# Mutating an antibody against a YCII-related protein

The target is a YCII-related domain-containing protein from Chlorellaceae.

Target sequence: MQASAASGNTYHVLQYKFVPDMETKRAPVRQAHLDYLKNLADEKKLAMGGALVEPLDSSLLIFRNISKEEVEKIAVEDPYTKGDLVAEWTVRRYMRVVGDAE

Starting antibody Fv, numbered sequentially along each chain: VH: EVQLVESGPALVKPTQTLTLTCSFSGFSVSTSDVYVSWIRQPPGKALEWLALIYLDPDSNYITYSSSLKTRLTISKDTSKSQVVLTMTNMDPVDTATYYCARIRDPGGISSRSLDLWGRGTLVTVSS VL: QPVLTQPPSASGTPGQRVTISCSGSSSNIRRFPVSWYQQVPGTAPKLLIYGNKYRASGVPDRFSGSKSATSASLAISGLQSEDEADYYCAARDVENVSVQVFGGGTKLTVL

Computed backbone of the complex, before any changes:
């Protein structure tokens, strides 16, 4: 039994790779996606979320203290994924070495 | 050597409980994203998934086939490098080769592919 | 059962190219990567392809996988007698994200 795990956060990174022409294609569902992410942030599950720009081709979402399986379900239910705007997504465990991601 | 080995009875009578053990070696369970799954294959038939357990010692994540979940229990003892499956109320239609297999998700692509299989163990259910 | 559908059999002669199809749906193949397994009669299955197109360690480059929309395909070029086996596609499904669901399998005969 190790007590040190109870004092540390766990993190997972969800990356989306978007379809071509994402800026135009996301328009009908973008607000639903932002609301989805806001709810996850309000629940303290999403620590940081955003898109990579120039070009707008990917997203990086950092989750804390939820399982990989929960992050995968979040990805599958995202309005962007349900709208076929995400060509690929990956989930990897992330070891935070530095930085305040609280 | 990385391997999985199934062990258990070759013959089970109807209504009995089947207990199968998957002994694994040559890979670490201390990192995330390693699962063990049980799959069966009746003679001459397709593969059928049964159960999955996450090997992370800090997790109790388990799933079962929905059609068989009332008959299945999966557990792990990572200190012994073992996963155990029990299946209650065996019937002749449960005659199959039972496999355990490892799941990893290289690169985070979330395929849940079965990258290492045991040799399988034939279980015959007969009077 | 409409999860993943494969033709029950396929055949070819040595040297030919053979493809095996796998038909799924928007709940599985469209959203999750496809894997392919080979099972030589009397042996355990072996991973051939994961992530739609990546070959597992030791798999010859004459095996290739691809996916389009809700369908996937395994191609075997330069067919050899040792390729005679059962082939299964598999993918995860949104209704149960923890596991792969298997196709019904395709028996490949090398004539």

Every structure and binding effect we discuss is a computed prediction, not a measurement.

## Heavy-chain D58E and D105R

With heavy-chain D58E and D105R, the mutant badly underperforms the starting design in silico, so that design remains the parent, the best so far. Heavy-chain Asp58 has no stable contact, while Asp105 forms a salt bridge with target Lys68. Placing arginine beside that lysine plausibly turns attraction into repulsion, but the mutant cannot be positioned reliably, and neither mutation is tested alone.

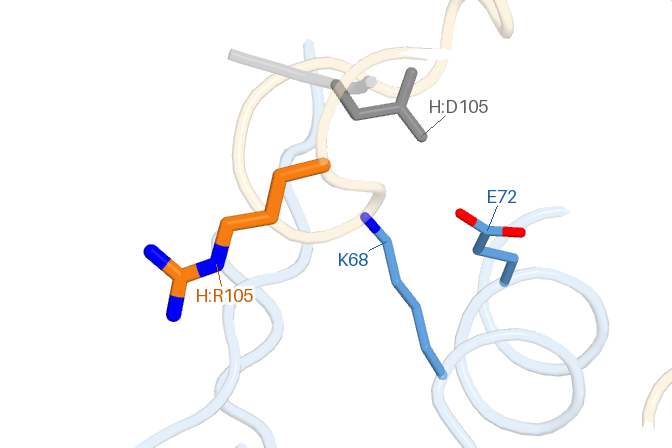
Heavy-chain D105R is overlaid on the parent's pose, with the old side chain gray, the new one orange, and target Lys68 and Glu72 blue. Dashes in these pictures mark polar contacts in a single prediction; the text goes by what most predictions agree on, which may be fewer bonds.

## Heavy-chain S32Q

Heavy-chain S32Q roughly matches the parent in silico and is not kept. The serine only grazes target Arg93, and glutamine finds no lasting partner, so little seems at stake.

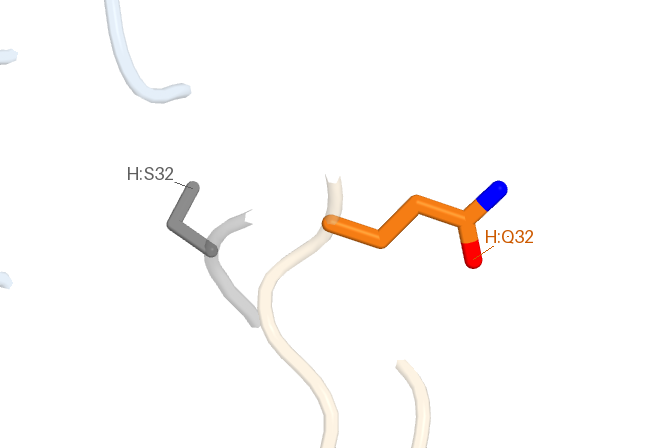
Heavy-chain S32Q is shown with the parent overlaid on the mutant's pose.

## Heavy-chain I109N and light-chain R30Y

Together, heavy-chain I109N and light-chain R30Y underperform in silico and are dropped. Where isoleucine brushed the target, heavy-chain Asn109 packs against target Glu88 and Trp89 and makes a backbone hydrogen bond with the latter. But two hydrogen bonds disappear: heavy-chain Gly108 to target Val91, and heavy-chain Ser110 to target Glu72. Light-chain Tyr30 also gives up arginine's salt bridge with target Asp84. The losses apparently outweigh the gains.

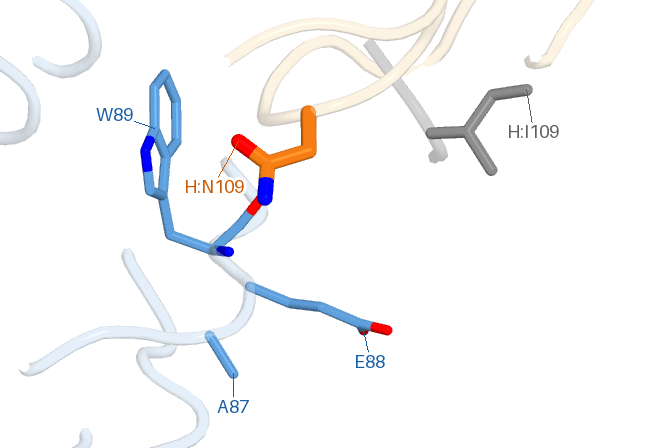
Heavy-chain I109N appears beside target Ala87, Glu88 and Trp89, in the mutant's pose.

## Heavy-chain Y54H and light-chain V94A

The mutant carrying heavy-chain Y54H and light-chain V94A outperforms in silico and becomes the parent. Heavy-chain position 54 has no regular contact either way, and light-chain Ala94 only skims target Val76, against which valine packed. These contacts do not explain the gain.

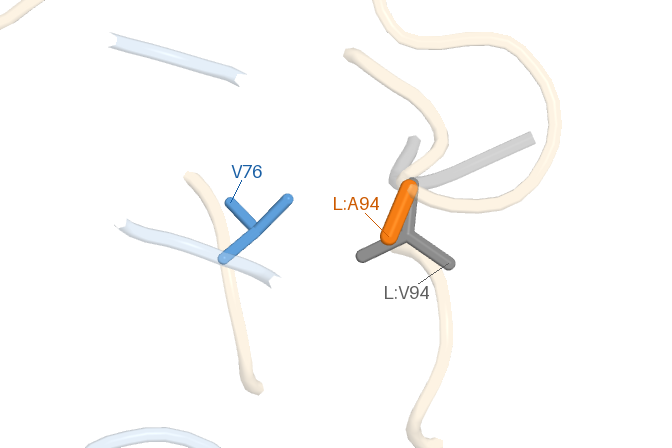
Light-chain V94A sits beside target Val76.

## Light-chain V97I

Light-chain V97I comes out about level in silico, and the parent stays. The longer side chain turns glancing contact into packing against Glu72, Lys73 and Val76 on the target's helix. So more packing need not improve predicted binding.

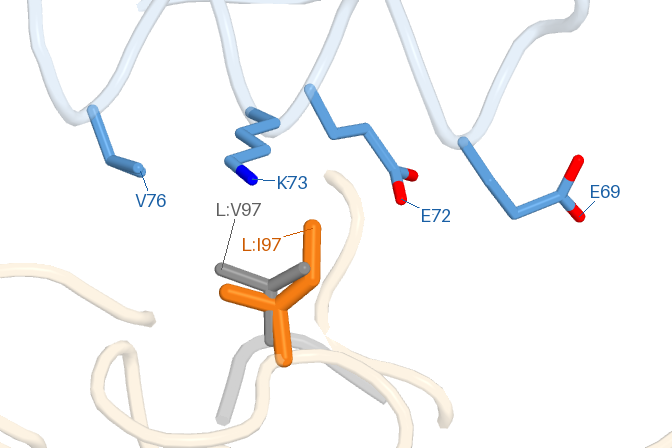
Light-chain V97I faces target Glu69, Glu72, Lys73 and Val76.

## Light-chain F32L

Light-chain F32L outperforms the parent in silico, and we carry it forward. Leucine rests against target Val76 and Trp89, just as phenylalanine did. What changes is the neighborhood: light-chain Arg31 gains a hydrogen bond to the backbone of target Val76, though it also nears the positive Lys82, and light-chain Tyr54 gains one to target Glu88. Perhaps the smaller hydrophobic side chain covers the same patch while letting its neighbors settle closer.

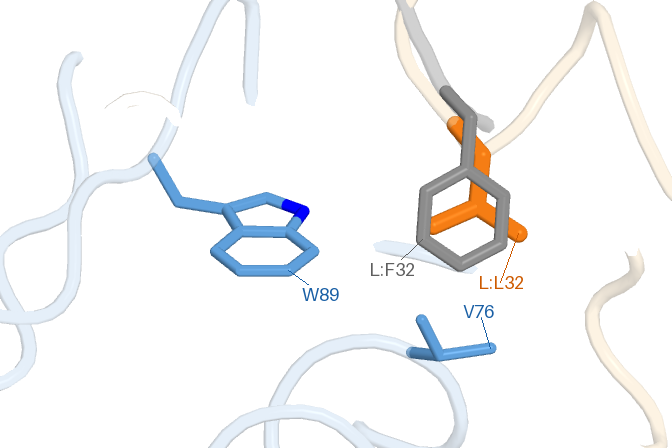
Light-chain F32L is shown with target Val76 and Trp89.

## Heavy-chain S110R and light-chain S98A

Combining heavy-chain S110R with light-chain S98A gives a mutant that underperforms by a wide margin in silico and is discarded. Heavy-chain Ser110 nestles against target Glu72 and Trp89, hydrogen bonding to the glutamate, whereas light-chain Ser98 hardly reaches target Glu69. Arginine may simply be too large here, although we have no trustworthy mutant pose to check.

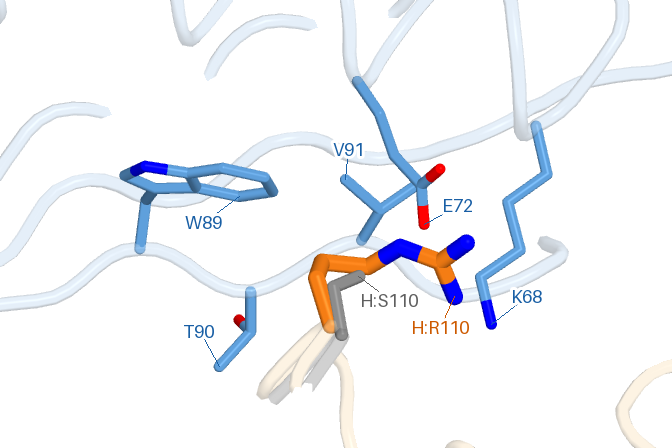
Heavy-chain S110R is overlaid on the parent's pose, among target Lys68, Glu72, Trp89, Thr90 and Val91.

## Heavy-chain G107W and light-chain R30Y

In silico, heavy-chain G107W with light-chain R30Y underperforms, leaving the parent in place. Heavy-chain Trp107 merely brushes target Thr90 and Arg92, as glycine did. Light-chain Tyr30 hydrogen bonds to target Asp84, but arginine offered a salt bridge there, plus a hydrogen bond to the backbone of target Lys82. That trade is the likelier cause.

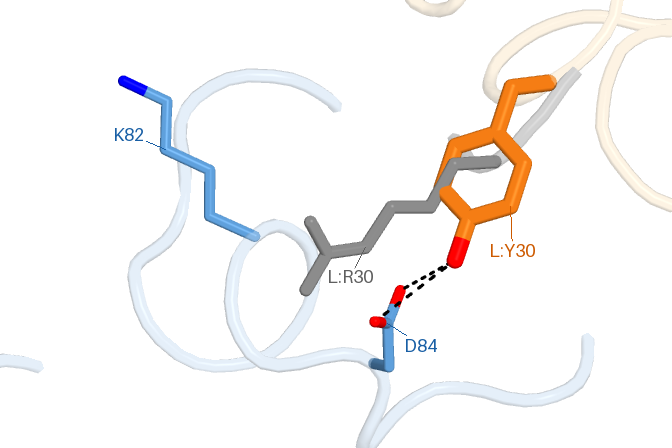
Light-chain R30Y lies near target Lys82 and Asp84.

## Heavy-chain G108S

On its own, heavy-chain G108S underperforms in silico and is set aside. Glycine pairs backbone to backbone with Val91 in a target strand; serine loses that bond and just grazes Thr90. Heavy-chain Ser110 also switches its hydrogen bond from target Glu72 to the Val91 backbone. Glycine's flexibility probably allows a loop shape that reaches both strand and helix.

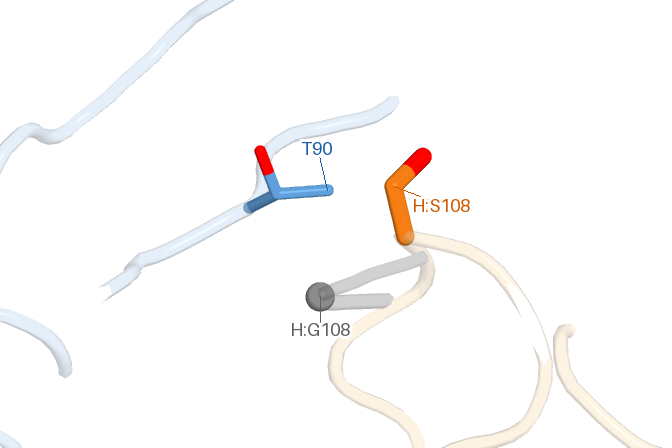
Heavy-chain G108S appears beside target Thr90, in the mutant's pose.

## Heavy-chain D58G and I109T

Heavy-chain D58G and I109T make little difference in silico, and neither is retained. Position 58 still has no stable contact, and threonine, like isoleucine, only skims target Trp89 and Thr90. Both side chains look peripheral.

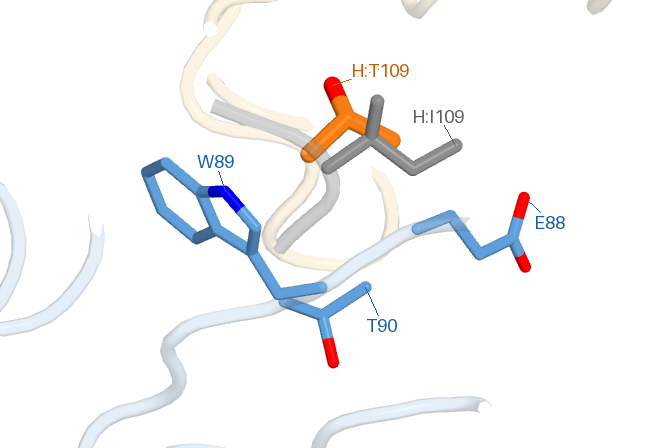
Heavy-chain I109T is shown alongside target Glu88, Trp89 and Thr90.

## Heavy-chain D33W

The heavy-chain D33W mutant underperforms in silico, so aspartate stays. It packs against target Lys68 and forms a salt bridge with it, while tryptophan holds no steady contact. A small acidic group seems to suit this lysine better than a large neutral ring.

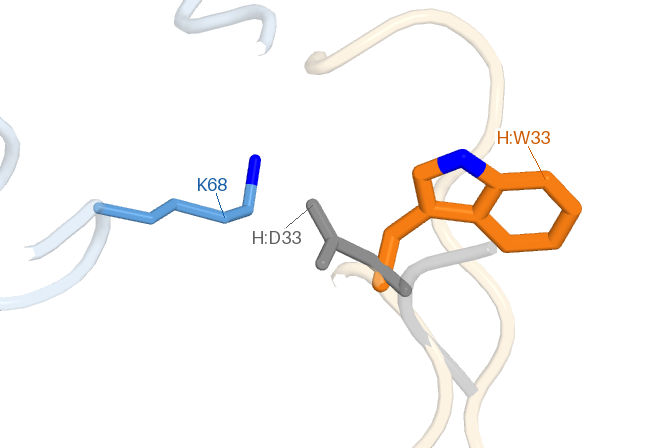
Heavy-chain D33W is drawn with target Lys68.

## Light-chain R31S and R92M

Light-chain R31S and R92M jointly underperform in silico and go no further. Ser31 loses arginine's hydrogen bond to target Val76 and its packing against Thr81 and Lys82. Light-chain Met92 cannot replace the salt bridge to target Glu72. The antibody shifts, and heavy-chain Gly108 and Ser110 lose their hydrogen bonds, suggesting that one or both arginines help position it.

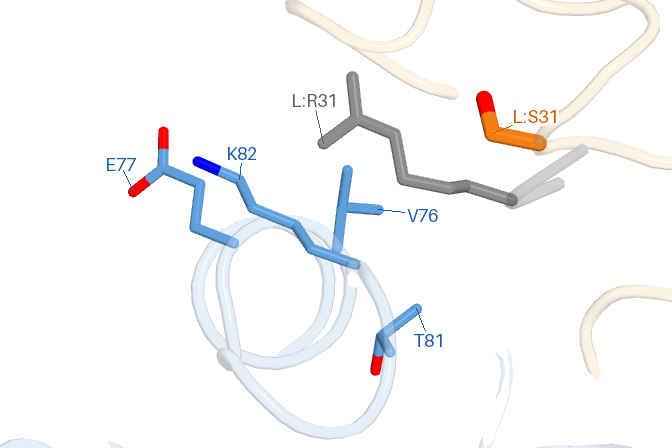
Light-chain R31S appears with target Val76, Glu77, Thr81 and Lys82.

## Heavy-chain Y61H and light-chain R92F

With heavy-chain Y61H and light-chain R92F, the mutant underperforms in silico, and the parent stands. Histidine preserves tyrosine's packing against target Glu69, but phenylalanine forfeits the salt bridge to Glu72. Heavy-chain Gly108 and Ser110 again lose their hydrogen bonds. Suspicion falls on replacing light-chain Arg92, though neither mutant isolates it.

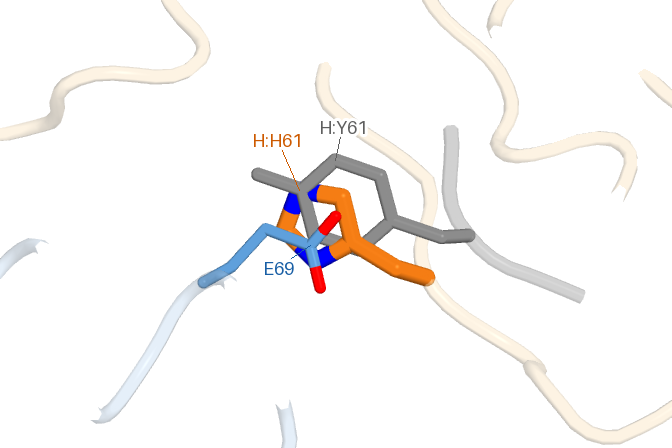
Heavy-chain Y61H sits next to target Glu69.

## Heavy-chain S110A and light-chain R30W

Heavy-chain S110A paired with light-chain R30W underperforms in silico and is not adopted. Alanine still packs against target Trp89 but lacks the hydroxyl that bonds to Glu72. Tryptophan loses arginine's links to target Lys82 and Asp84. Either loss of polar contacts could be responsible.

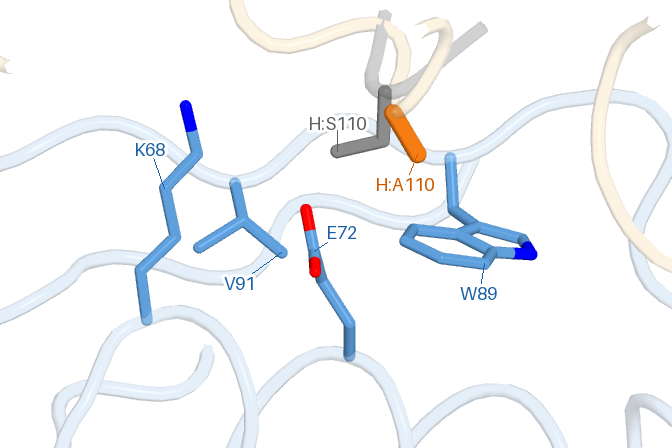
Heavy-chain S110A is shown among target Lys68, Glu72, Trp89 and Val91.

## Heavy-chain D58S and G107N

Together, heavy-chain D58S and G107N outperform in silico, giving us a new parent. Position 58 remains without a steady partner, and asparagine touches target Thr90 and Arg92 as lightly as glycine did. Elsewhere, light-chain Arg31 gains packing against target Val76 and a salt bridge with Glu77. The benefit may be indirect, and we cannot assign it to either mutation.

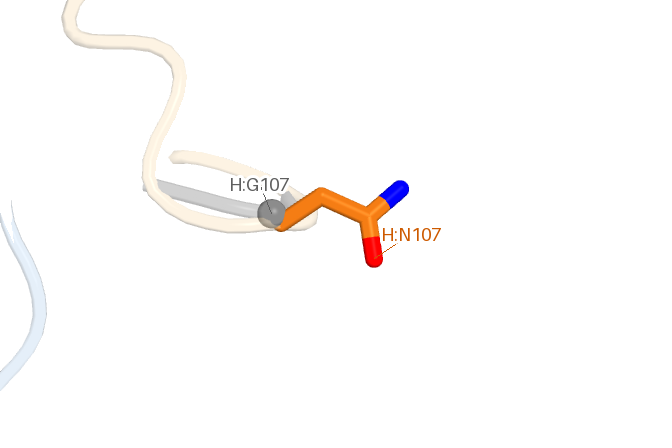
Heavy-chain G107N is shown with no target residue near enough to draw.

## Heavy-chain Y35D and V36L

The mutant with heavy-chain Y35D and V36L roughly ties the parent in silico and does not replace it. Aspartate trades tyrosine's hydrogen bond with target Glu69 for an encounter between like charges; position 36 has no stable contact either way. The heavy chain also loses the Gly108 and Ser110 hydrogen bonds and Asp33's bridge to target Lys68. New bonds may compensate: heavy-chain Ser32 and Asp33 now reach target Arg93, and the aspartate also reaches target His12.

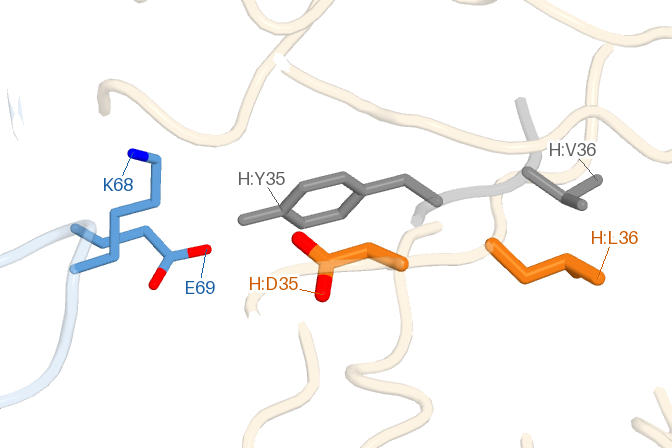
Heavy-chain Y35D and V36L appear with target Lys68 and Glu69.

## Light-chain A56P

Light-chain A56P performs much like the parent in silico and is left behind. Neither residue engages the target steadily, and light-chain Arg31 loses its packing against target Val76 at no evident cost.

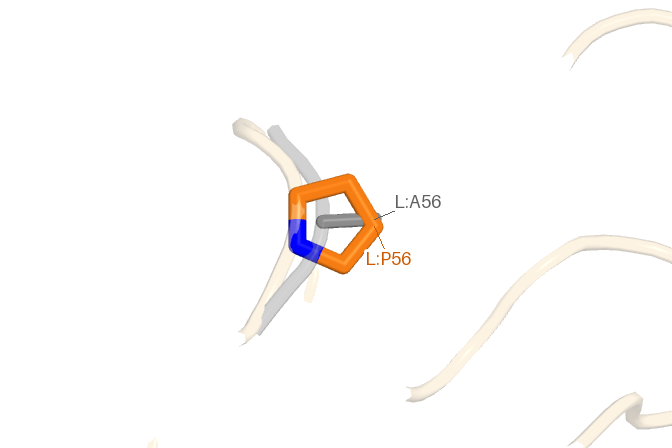
Light-chain A56P is shown with no target residue in drawing range.

## Heavy-chain P106I and light-chain V99A

In silico, heavy-chain P106I plus light-chain V99A underperforms, so we keep the parent. Neither position holds a target contact before or after, yet heavy-chain Gly108 and Ser110 lose their hydrogen bonds. Proline's rigidity or valine's bulk may support the binding loop indirectly.

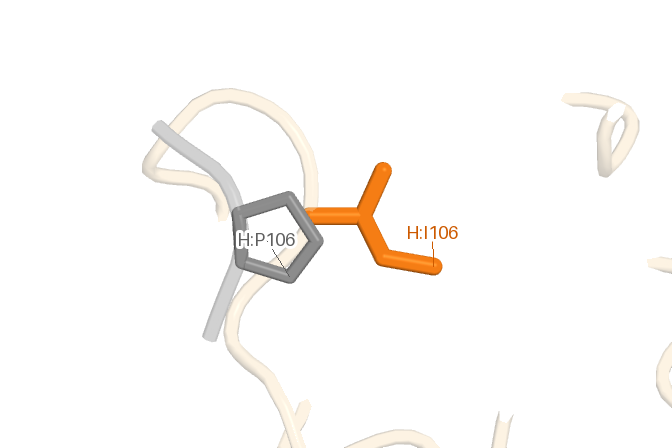
Heavy-chain P106I is shown without any nearby target residue.

## What this target wants from a binder

The best design carries heavy-chain Y54H, D58S and G107N with light-chain F32L and V94A. It far outperforms the start in silico, with moderate confidence in its predicted interface.

Final sequence: VH: EVQLVESGPALVKPTQTLTLTCSFSGFSVSTSDVYVSWIRQPPGKALEWLALIHLDPSSNYITYSSSLKTRLTISKDTSKSQVVLTMTNMDPVDTATYYCARIRDPNGISSRSLDLWGRGTLVTVSS VL: QPVLTQPPSASGTPGQRVTISCSGSSSNIRRLPVSWYQQVPGTAPKLLIYGNKYRASGVPDRFSGSKSATSASLAISGLQSEDEADYYCAARDAENVSVQVFGGGTKLTVL

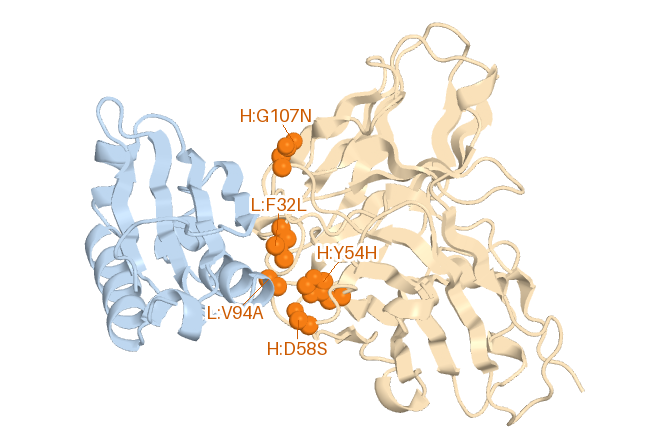
The final complex shows the target in pale blue, the antibody in pale orange and the mutated side chains as orange spheres.

The predictions favor complementary charges along the target's helix. Heavy-chain Asp33 and Asp105 meet target Lys68, heavy-chain Arg112 meets target Glu69 and Glu72, and light-chain Arg92 and Arg31 meet target Glu72 and Glu77, respectively. Light-chain Arg30 adds a bridge to Asp84 in a target loop. Tyrosines supply further contacts: heavy-chain Tyr35 and Tyr61 with target Glu69, and light-chain Tyr54 with target Glu88.

They also favor small residues in the heavy chain's third binding loop, where Gly108 pairs with the backbone of target Val91 and Ser110 offers its hydroxyl to target Glu72. Against the hydrophobic patch of target Val76 and Trp89, leucine is preferred to phenylalanine at light-chain position 32.

The modelled results argue against tryptophan at heavy-chain position 33 and serine at 108. Less directly, because the mutations come in pairs, they discourage reversing the charge of heavy-chain Asp105, replacing heavy-chain Ser110, or exchanging the light-chain interface arginines for neutral residues.